# Shaping a nanobody against a glyoxalase-family protein

A tryptophan sits in a loop of this target, next to a phenylalanine and close to strands that carry tyrosine, methionine and several polar side chains. The target is a glyoxalase/fosfomycin resistance/dioxygenase domain-containing protein from Bacteroidota, possibly just one domain of it, and the binder is a 125-residue nanobody.

Target sequence: MGFKLNPGNNVYIMLQPDTRKETKQLFDALAKGGVVEQDLQDMFWGDYYGSCKDKFGVQWMFNCTEKK

Starting nanobody: QVQLVESGGGSVQAGGSLRLSCAASGYTDYIQIMGWFRQAPGKEREGVAALFIRIGDPYYADSVKGRFTVSLDNAKNTVYLQMNSLKPEDTALYYCAAMEPGDGSYSFNFYFIYWGQGTQVTVSA

Modelled complex:
Amino acid sequence: MGFKLNPGNNVYIMLQPDTRKETKQLFDALAKGGVVEQDLQDMFWGDYYGSCKDKFGVQWMFNCTEKK
Amino acid sequence: QVQLVESGGGSVQAGGSLRLSCAASGYTDYIQIMGWFRQAPGKEREGVAALFIRIGDPYYADSVKGRFTVSLDNAKNTVYLQMNSLKPEDTALYYCAAMEPGDGSYSFNFYFIYWGQGTQVTVSA
């Protein structure tokens, strides 16, 4: 008998690295083998944002305030 | 499919307030971000405010910070934009928009793929 995991979509871990370079490095590492939900990109509020689901189903958001 | 319907627009004198509503319907369980955008005649559409639905964090364009507030009523699937201290420069057609997470298959979608018809806000001097 197995217990199935049915993860919801209501929990995200937010990371706010200090630099865009670190944000990209972490994003790419976490998204590897997983799903890119939104590519890292500049948002109208000035931040560098993206989201992904890693290979274990954990949901991550990135919002970096370093200006381009 | 997601449908978005804005309401609450109107005419007001400078310094006044309006509250816009955006009712979302359809398959809304996957929406990640709800946003407000505006377009004045002859200008490009610009972002105004966004709300990260899953964590409740709001974000604002610099031009509206401290004057506008975005909020959510989850029970009604409705996002609000409270606009205070309105200026003639805020005159525009205001759109509600929604972002879904992608499934890893990048095609033509940007971060906001569902859009309402818009509600007009007119601020007279």

Every structure here is a model, and every verdict on binding is computed rather than measured. Numbering runs sequentially along each chain, with no antibody scheme.

At the start, the nanobody's CDR2 covers the target's Trp45, CDR1 reaches Tyr12 and Tyr49, and CDR3 runs beside Glu37 and Gln38. Each step mutates the incumbent, the best nanobody so far, and is compared with it.

## Step 1: Tyr59Trp/Asp103Ile

What do a larger CDR2 ring and a nonpolar CDR3 residue do together?

Prediction: affinity falls sharply. The binder's Tyr59 lies against target Trp45 and Asn63, while Asp103 only grazes target Val35. The mutant cannot be placed reliably, so crowding by the larger ring is only a guess, and either mutation could be responsible. The starting design stays.

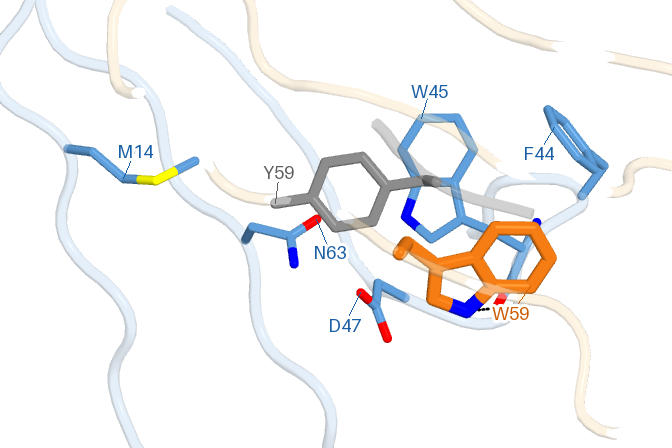
Tyr59Trp near Trp45 and Asn63, with the old side chain gray, the new one orange and target residues blue. In every panel, a dashed line is a polar contact in that particular model; only those that persist from model to model count as bonds in the text.

## Step 2: Ala50Val/Tyr59Leu

How do two branched aliphatic side chains fare in CDR2?

Prediction: the pair impairs binding. Both still touch target Trp45, but position 50 loses Phe44 and position 59 loses Asn63. Hydrogen bonds from binder Gln32 to Ser51 and from Gly102 to Glu37 also vanish. A few new contacts around target Asn9 and Tyr12 apparently do not compensate, and the pair is dropped.

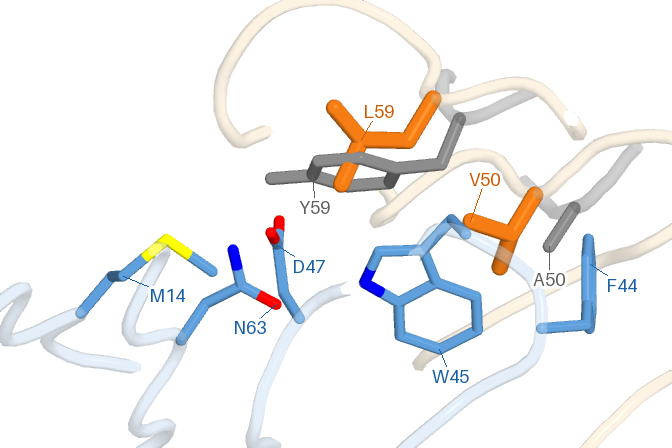
Ala50Val/Tyr59Leu with target Phe44, Trp45 and Asn63.

## Step 3: Gly102Asn/Phe110Gln

What happens when CDR3 takes on two amides?

Prediction: the change is neutral. Asn102 keeps the main-chain hydrogen bond that glycine makes with target Glu37. Phe110 only brushes target Gln38, and Gln110 finds no lasting partner. With little altered at the interface, the incumbent stays.

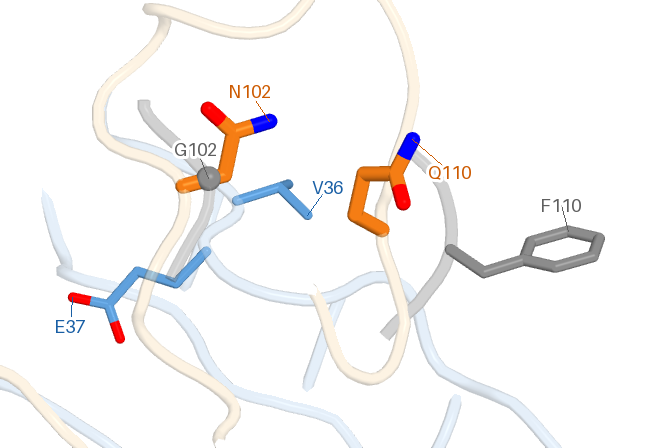
Gly102Asn/Phe110Gln with target Val36 and Glu37.

## Step 4: Phe52Asp

What follows from replacing a CDR2 ring with an acid?

Prediction: affinity falls. The binder's Phe52 nestles among target Met14, Trp45, Tyr49 and Met61, and the aspartate version has no dependable modeled pose. Burying a charge among these largely nonpolar side chains would probably be costly. Phe52 is retained.

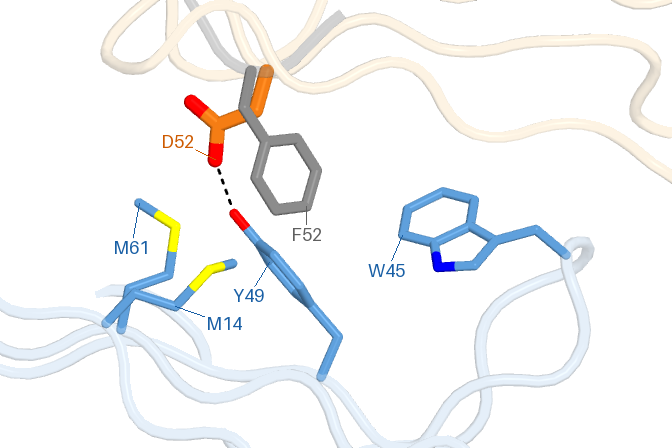
Phe52Asp among target Met14, Trp45, Tyr49 and Met61.

## Step 5: Ser107Lys

Does a positive charge at this CDR3 position matter?

Prediction: affinity is essentially unchanged. Neither serine nor lysine makes steady contact with the target, so the charge presumably faces solvent. The mutation is not kept.

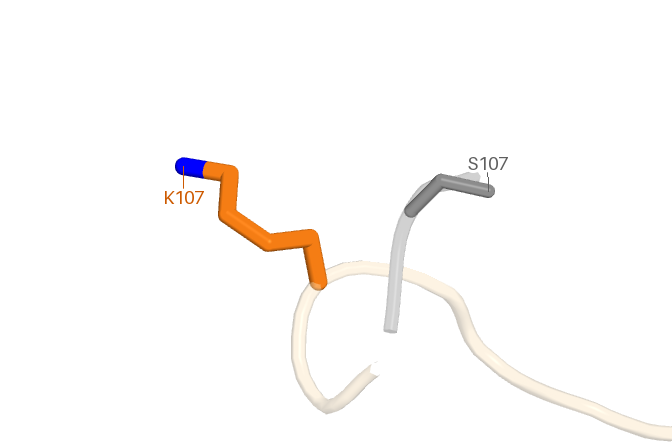
Ser107Lys, with no target residue near enough to draw.

## Step 6: Asp103Ser/Tyr106Leu

What is the effect of removing an acid and a ring from CDR3?

Prediction: the pair is deleterious. Position 103 skims target Val35 before and after, and position 106 stays off the target. The binder even gains contacts with Asn9, Tyr12 and Tyr49, so the contacts do not explain the loss. The incumbent stays.

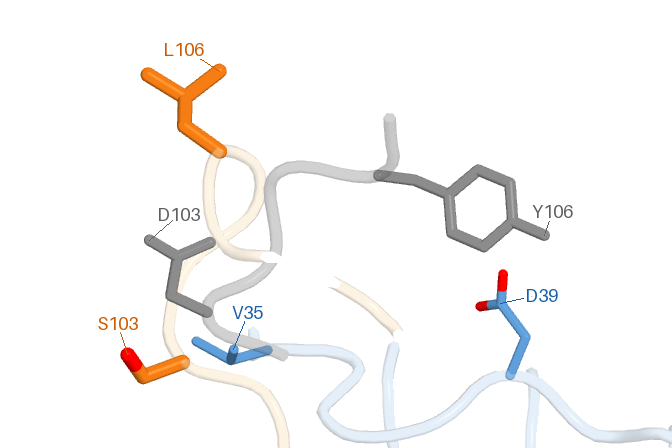
Asp103Ser/Tyr106Leu with target Val35 and Asp39.

## Step 7: Met99Ile/Glu100Val

How does the start of CDR3 respond to two beta-branched residues?

Prediction: binding is severely impaired. In the incumbent, Met99 rests against target Gln38 and the backbone of Glu100 hydrogen-bonds to it. The mutant's position is too uncertain to read. Branching next to the backbone may disturb this stretch, though neither mutation is tested alone. Both are discarded.

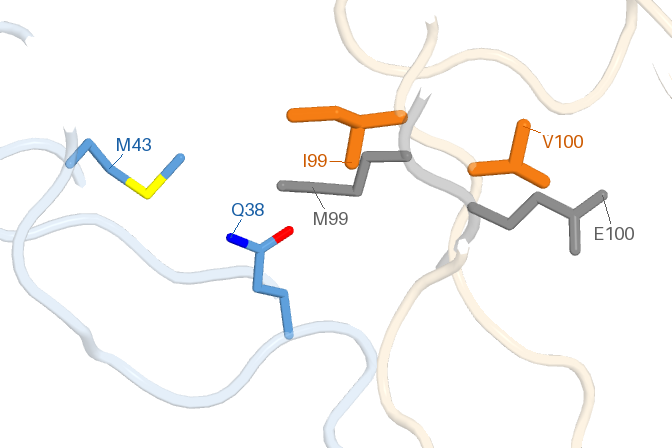
Met99Ile/Glu100Val with target Gln38 and Met43.

## Step 8: Ile55Phe/Tyr111Gly

What if CDR2 gains a ring while CDR3 loses one?

Prediction: affinity rises. Ile55 hardly reaches target Tyr12, Met14 and Met61, whereas Phe55 settles against Tyr12 and Met14, plausibly filling nonpolar space. Gly111 gives up the tyrosine's contacts with target Gln41 and Met43 and just brushes Gln38.

Elsewhere, binder Met99 gains Tyr49, while Gln32 loses its bond to Ser51 and Ala50 loses Phe44. The credit cannot be split, and the pair becomes the new incumbent.

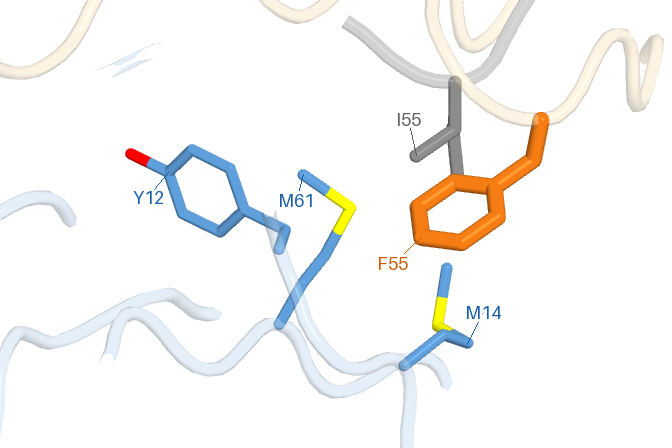
Ile55Phe beside target Tyr12, Met14 and Met61.

## Step 9: Gly102Asn

What does this asparagine do alone, in the new background?

Prediction: it improves binding. In this incumbent, Gly102 makes only glancing contact with target Glu37, and Asn102 restores the main-chain hydrogen bond. Binder Gln32 regains bonds to Glu37 and Ser51 and Ala50 returns to Phe44, although Phe110 leaves Met43 and Phe44.

Asparagine is less flexible than glycine and may steady the loop. In step 3 the main-chain bond was already present, perhaps leaving less to gain. Asn102 is carried forward.

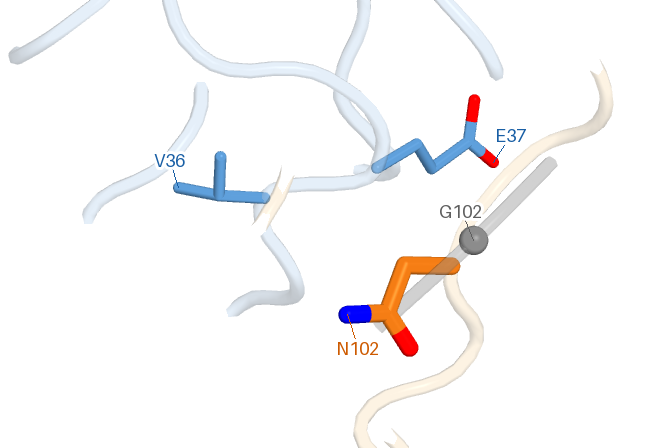
Gly102Asn beside target Val36 and Glu37.

## Step 10: Asn109Gln/Phe110Gln

How do adjacent glutamines fare late in CDR3?

Prediction: the pair is beneficial. Asn109 lies along target Val36, Glu37 and Gln38 and shares a main-chain bond with Asp39, while Gln109 only skims Gln38. Gln110, replacing a loosely engaged ring, now leans on Asp39 and hydrogen-bonds to its backbone.

Binder Asn102 adds a bond to the Glu37 backbone, and Gly111 loses one to Gln41. Amides seem well suited to these exposed backbone groups. Both mutations join the incumbent.

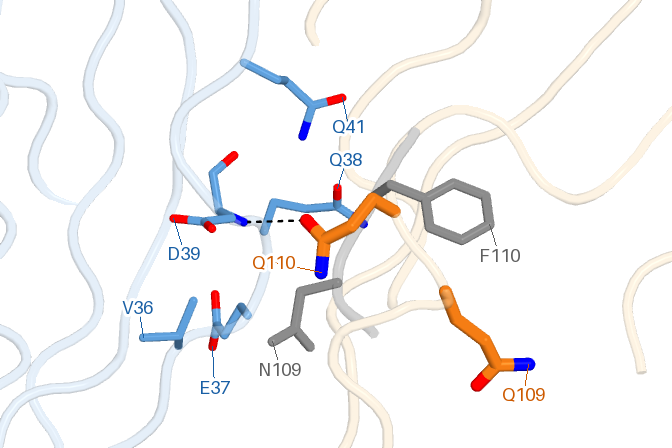
Asn109Gln/Phe110Gln along target Val36, Glu37, Gln38, Asp39 and Gln41.

## Step 11: Gln32Arg/Met99Ile

What comes of an arginine in CDR1 and an isoleucine in CDR3?

Prediction: affinity drops steeply. The binder's Gln32 hydrogen-bonds to target Tyr12, Glu37, Tyr49 and Ser51. Arginine keeps Tyr12 and forms a salt bridge with Glu37, but abandons Tyr49 and Ser51. Ile99 touches Gln38 yet misses Met43 and Tyr49, which the longer methionine reaches. The salt bridge appears not to repay these losses, and the incumbent stays.

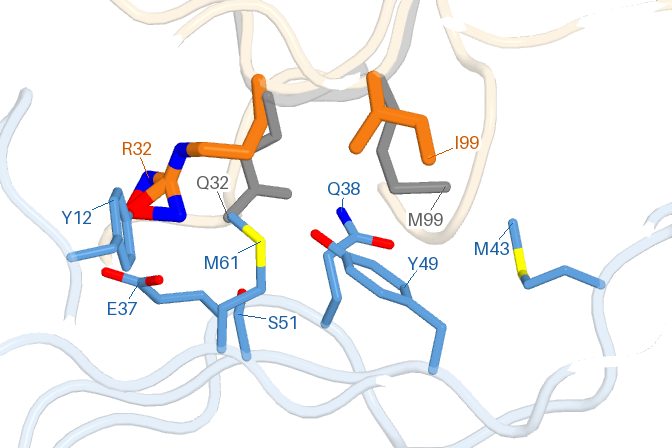
Gln32Arg/Met99Ile with target Tyr12, Glu37, Gln38, Met43, Tyr49 and Ser51.

## Step 12: Phe55Val/Asn102Ala

What do smaller side chains do at these two positions?

Prediction: the pair is strongly deleterious. Val55 keeps target Met14 but falls short of Tyr12 and Met61. Ala102 loses the asparagine's hydrogen bonds to the Glu37 backbone, and binder Gln32 lets go of Tyr49. Lost packing and lost polar contacts may both contribute. Neither mutation is kept.

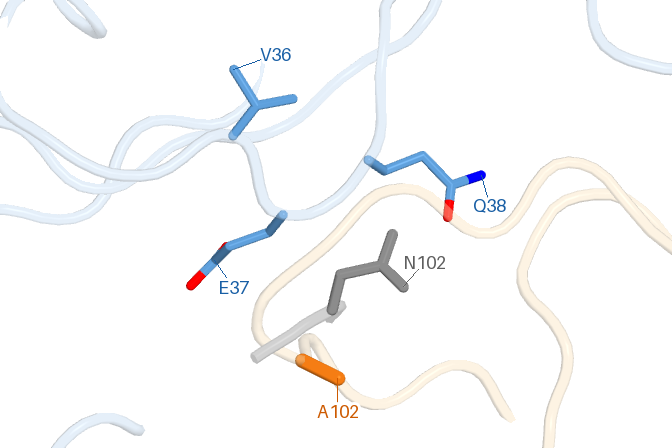
Asn102Ala beside target Val36, Glu37 and Gln38.

## Step 13: Phe55Leu/Pro101Gly

How does leucine in CDR2 combine with a more flexible CDR3?

Prediction: binding weakens greatly. Leu55 holds target Met14 and Met61 but loses Tyr12. Gly101 gives up the proline's close fit against Glu37, and neighboring Asn102 loses its bonds to that residue, suggesting that proline helps hold the loop in shape. The incumbent stands.

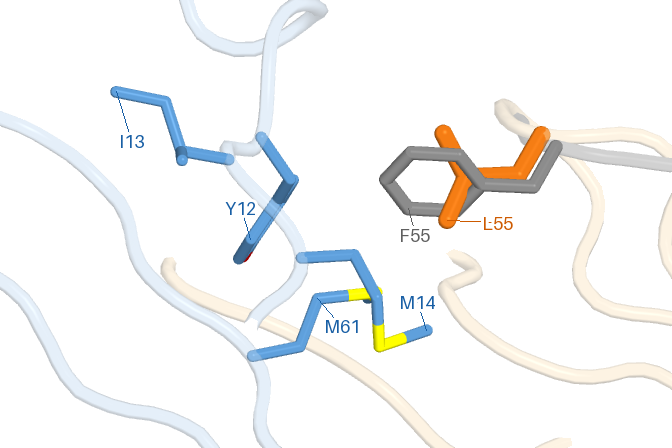
Phe55Leu with target Tyr12, Met14 and Met61.

## Step 14: Ile33Thr/Gly111Ala

What results from a hydroxyl in CDR1 and an extra methyl in CDR3?

Prediction: affinity falls a long way. Thr33 loses the isoleucine's contact with target Tyr49, and Ala111 loses the glycine's backbone bond to Gln38. The whole nanobody shifts, bringing its Phe108 onto Met43 and Trp45 while Phe52 leaves Met14 and Met99 leaves Tyr49. Either mutation might trigger the move, and both are dropped.

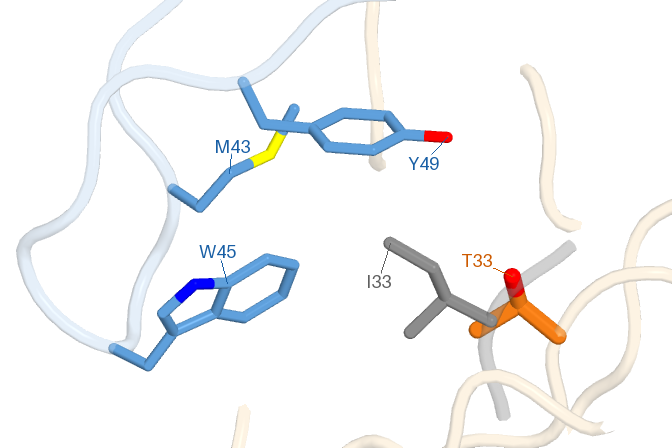
Ile33Thr with target Met43, Trp45 and Tyr49.

## Step 15: Gln32Arg/Phe52Met

How does arginine at 32 fare alongside methionine at 52?

Prediction: the pair badly impairs binding. Arg32 bonds to target Tyr12 and the Asn9 backbone, leaving Glu37, Tyr49 and Ser51. Met52 preserves most of the ring's contacts but loses Trp45. Disruption of the glutamine's network is a plausible cause, though it is not isolated here. The incumbent stays.

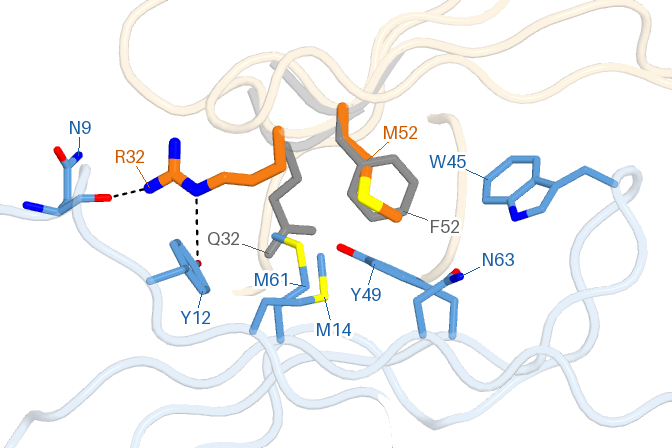
Gln32Arg/Phe52Met with target Asn9, Tyr12, Met14, Trp45 and Tyr49.

## Step 16: Phe52Ile/Gly104Thr

What about isoleucine at 52, paired with a threonine in CDR3?

Prediction: the pair is roughly neutral. Ile52 retains only target Tyr49, losing Met14, Trp45, Met61 and Asn63. Thr104 gives up the glycine's faint contact with Val35. The contacts do not explain why so much lost packing costs so little, but a ring at 52 appears dispensable in this combination. The incumbent is retained.

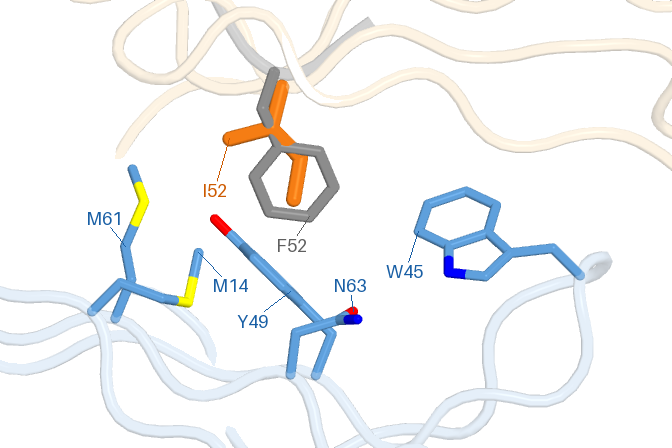
Phe52Ile among target Met14, Trp45, Tyr49, Met61 and Asn63.

## Step 17: Gln32Val/Tyr59Met

What happens when two hydrogen-bonding side chains become nonpolar?

Prediction: affinity falls markedly. Val32 touches target Tyr12 and Met61 but cannot make the glutamine's side-chain hydrogen bonds. Met59 stays on Trp45 without the tyrosine's bond to Asn63. Nonpolar contact seems a poor substitute for these polar links, and the pair is discarded.

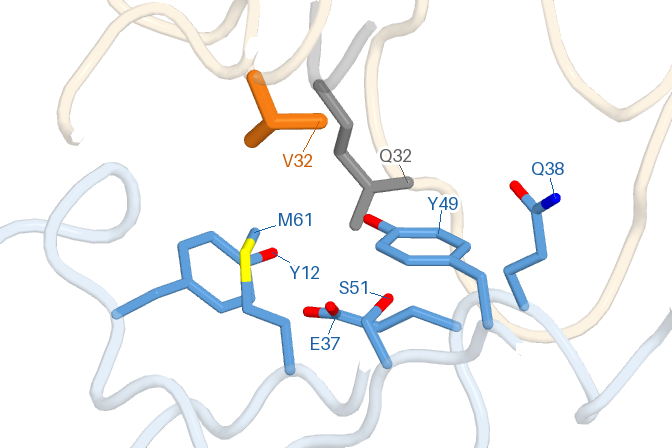
Gln32Val with target Tyr12, Glu37, Tyr49, Ser51 and Met61.

## Step 18: Asn102Thr

How does a hydroxyl compare with an amide at 102?

Prediction: threonine is strongly deleterious. It preserves the hydrogen bonds to the backbone of target Glu37 but no longer fits closely against that residue, and binder Gln110 slips off Asp39. These changes look small for so large a fall, hinting that shape matters beyond hydrogen bonding. Asn102 stays.

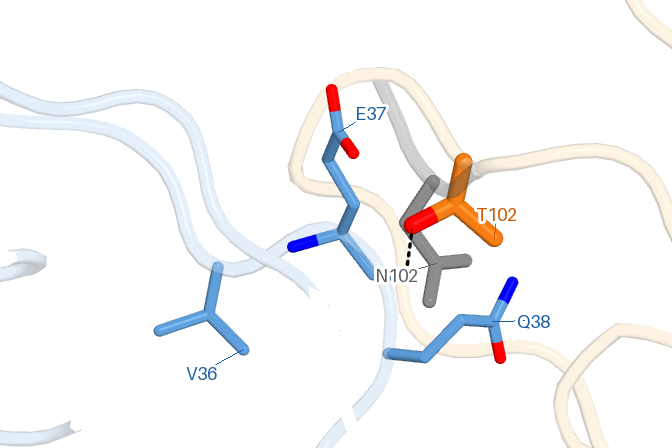
Asn102Thr beside target Val36, Glu37 and Gln38.

## Step 19: Gln32Arg/Asn102Ser

What does arginine at 32 do in the company of serine at 102?

Prediction: binding suffers heavily. Arg32 forms a salt bridge with target Glu37 and bonds to Gln59, at the expense of hydrogen bonds to Tyr12, Tyr49 and Ser51. Ser102 still bonds to the Glu37 backbone but loses the main-chain pairing. Binder Gln110 finds new partners in Gln38, Asp42 and Met43, apparently to little avail. The incumbent stays.

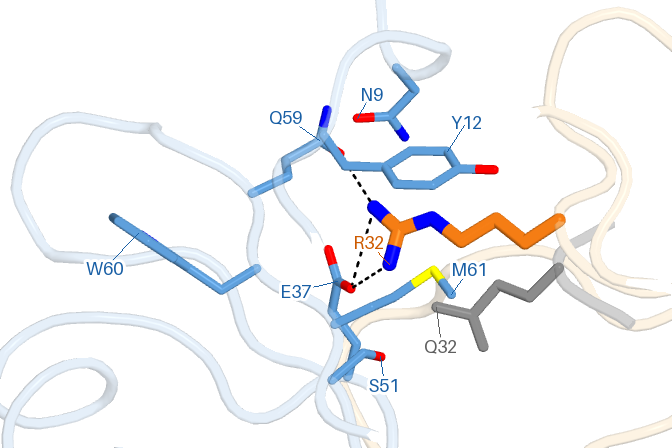
Gln32Arg with target Asn9, Tyr12, Glu37, Ser51 and Gln59.

## The final design

The best nanobody comes from step 10 and carries Ile55Phe/Gly102Asn/Asn109Gln/Phe110Gln/Tyr111Gly. Its predicted affinity is far above that of the start, and its interface is modeled with confidence.

Final nanobody: QVQLVESGGGSVQAGGSLRLSCAASGYTDYIQIMGWFRQAPGKEREGVAALFIRFGDPYYADSVKGRFTVSLDNAKNTVYLQMNSLKPEDTALYYCAAMEPNDGSYSFQQGFIYWGQGTQVTVSA

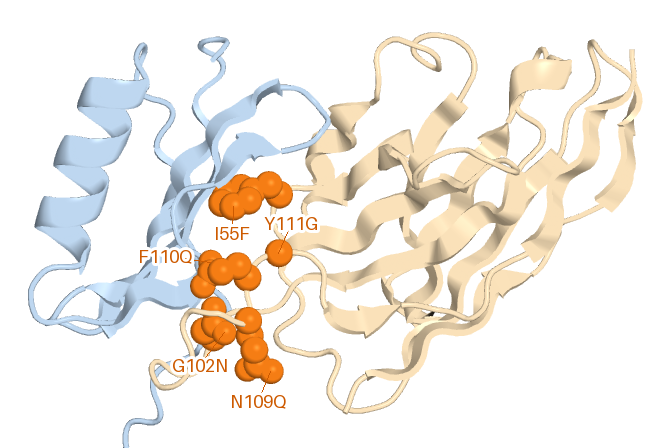
The final complex, with the target pale blue, the binder pale orange and side chains that differ from the start as orange spheres.

## What this target wants

The predictions favor nonpolar cover for the target's aromatic and methionine side chains. Binder Phe55 spans Tyr12, Met14 and Met61, while Ile33 and Met99 meet Tyr49. Phe37 and Ala50 lie against Phe44, and Tyr59 combines contact with Trp45 and a bond to Asn63. Position 52 suits phenylalanine and, in one pairing, tolerates isoleucine.

The polar part of the site favors amides and a well-placed backbone. Binder Gln32 links target Tyr12, Glu37, Tyr49 and Ser51. Pro101 and Asn102 fit against Glu37, the backbones of Glu100 and Gly111 hold Gln38, and Gln110 reaches Asp39.

The clearest things to avoid, each predicted to be deleterious alone, are aspartate at 52 and threonine at 102. Paired mutations also argue against arginine or valine at 32, isoleucine at 99, smaller side chains at 55 and replacing Tyr59, although their individual costs remain unresolved.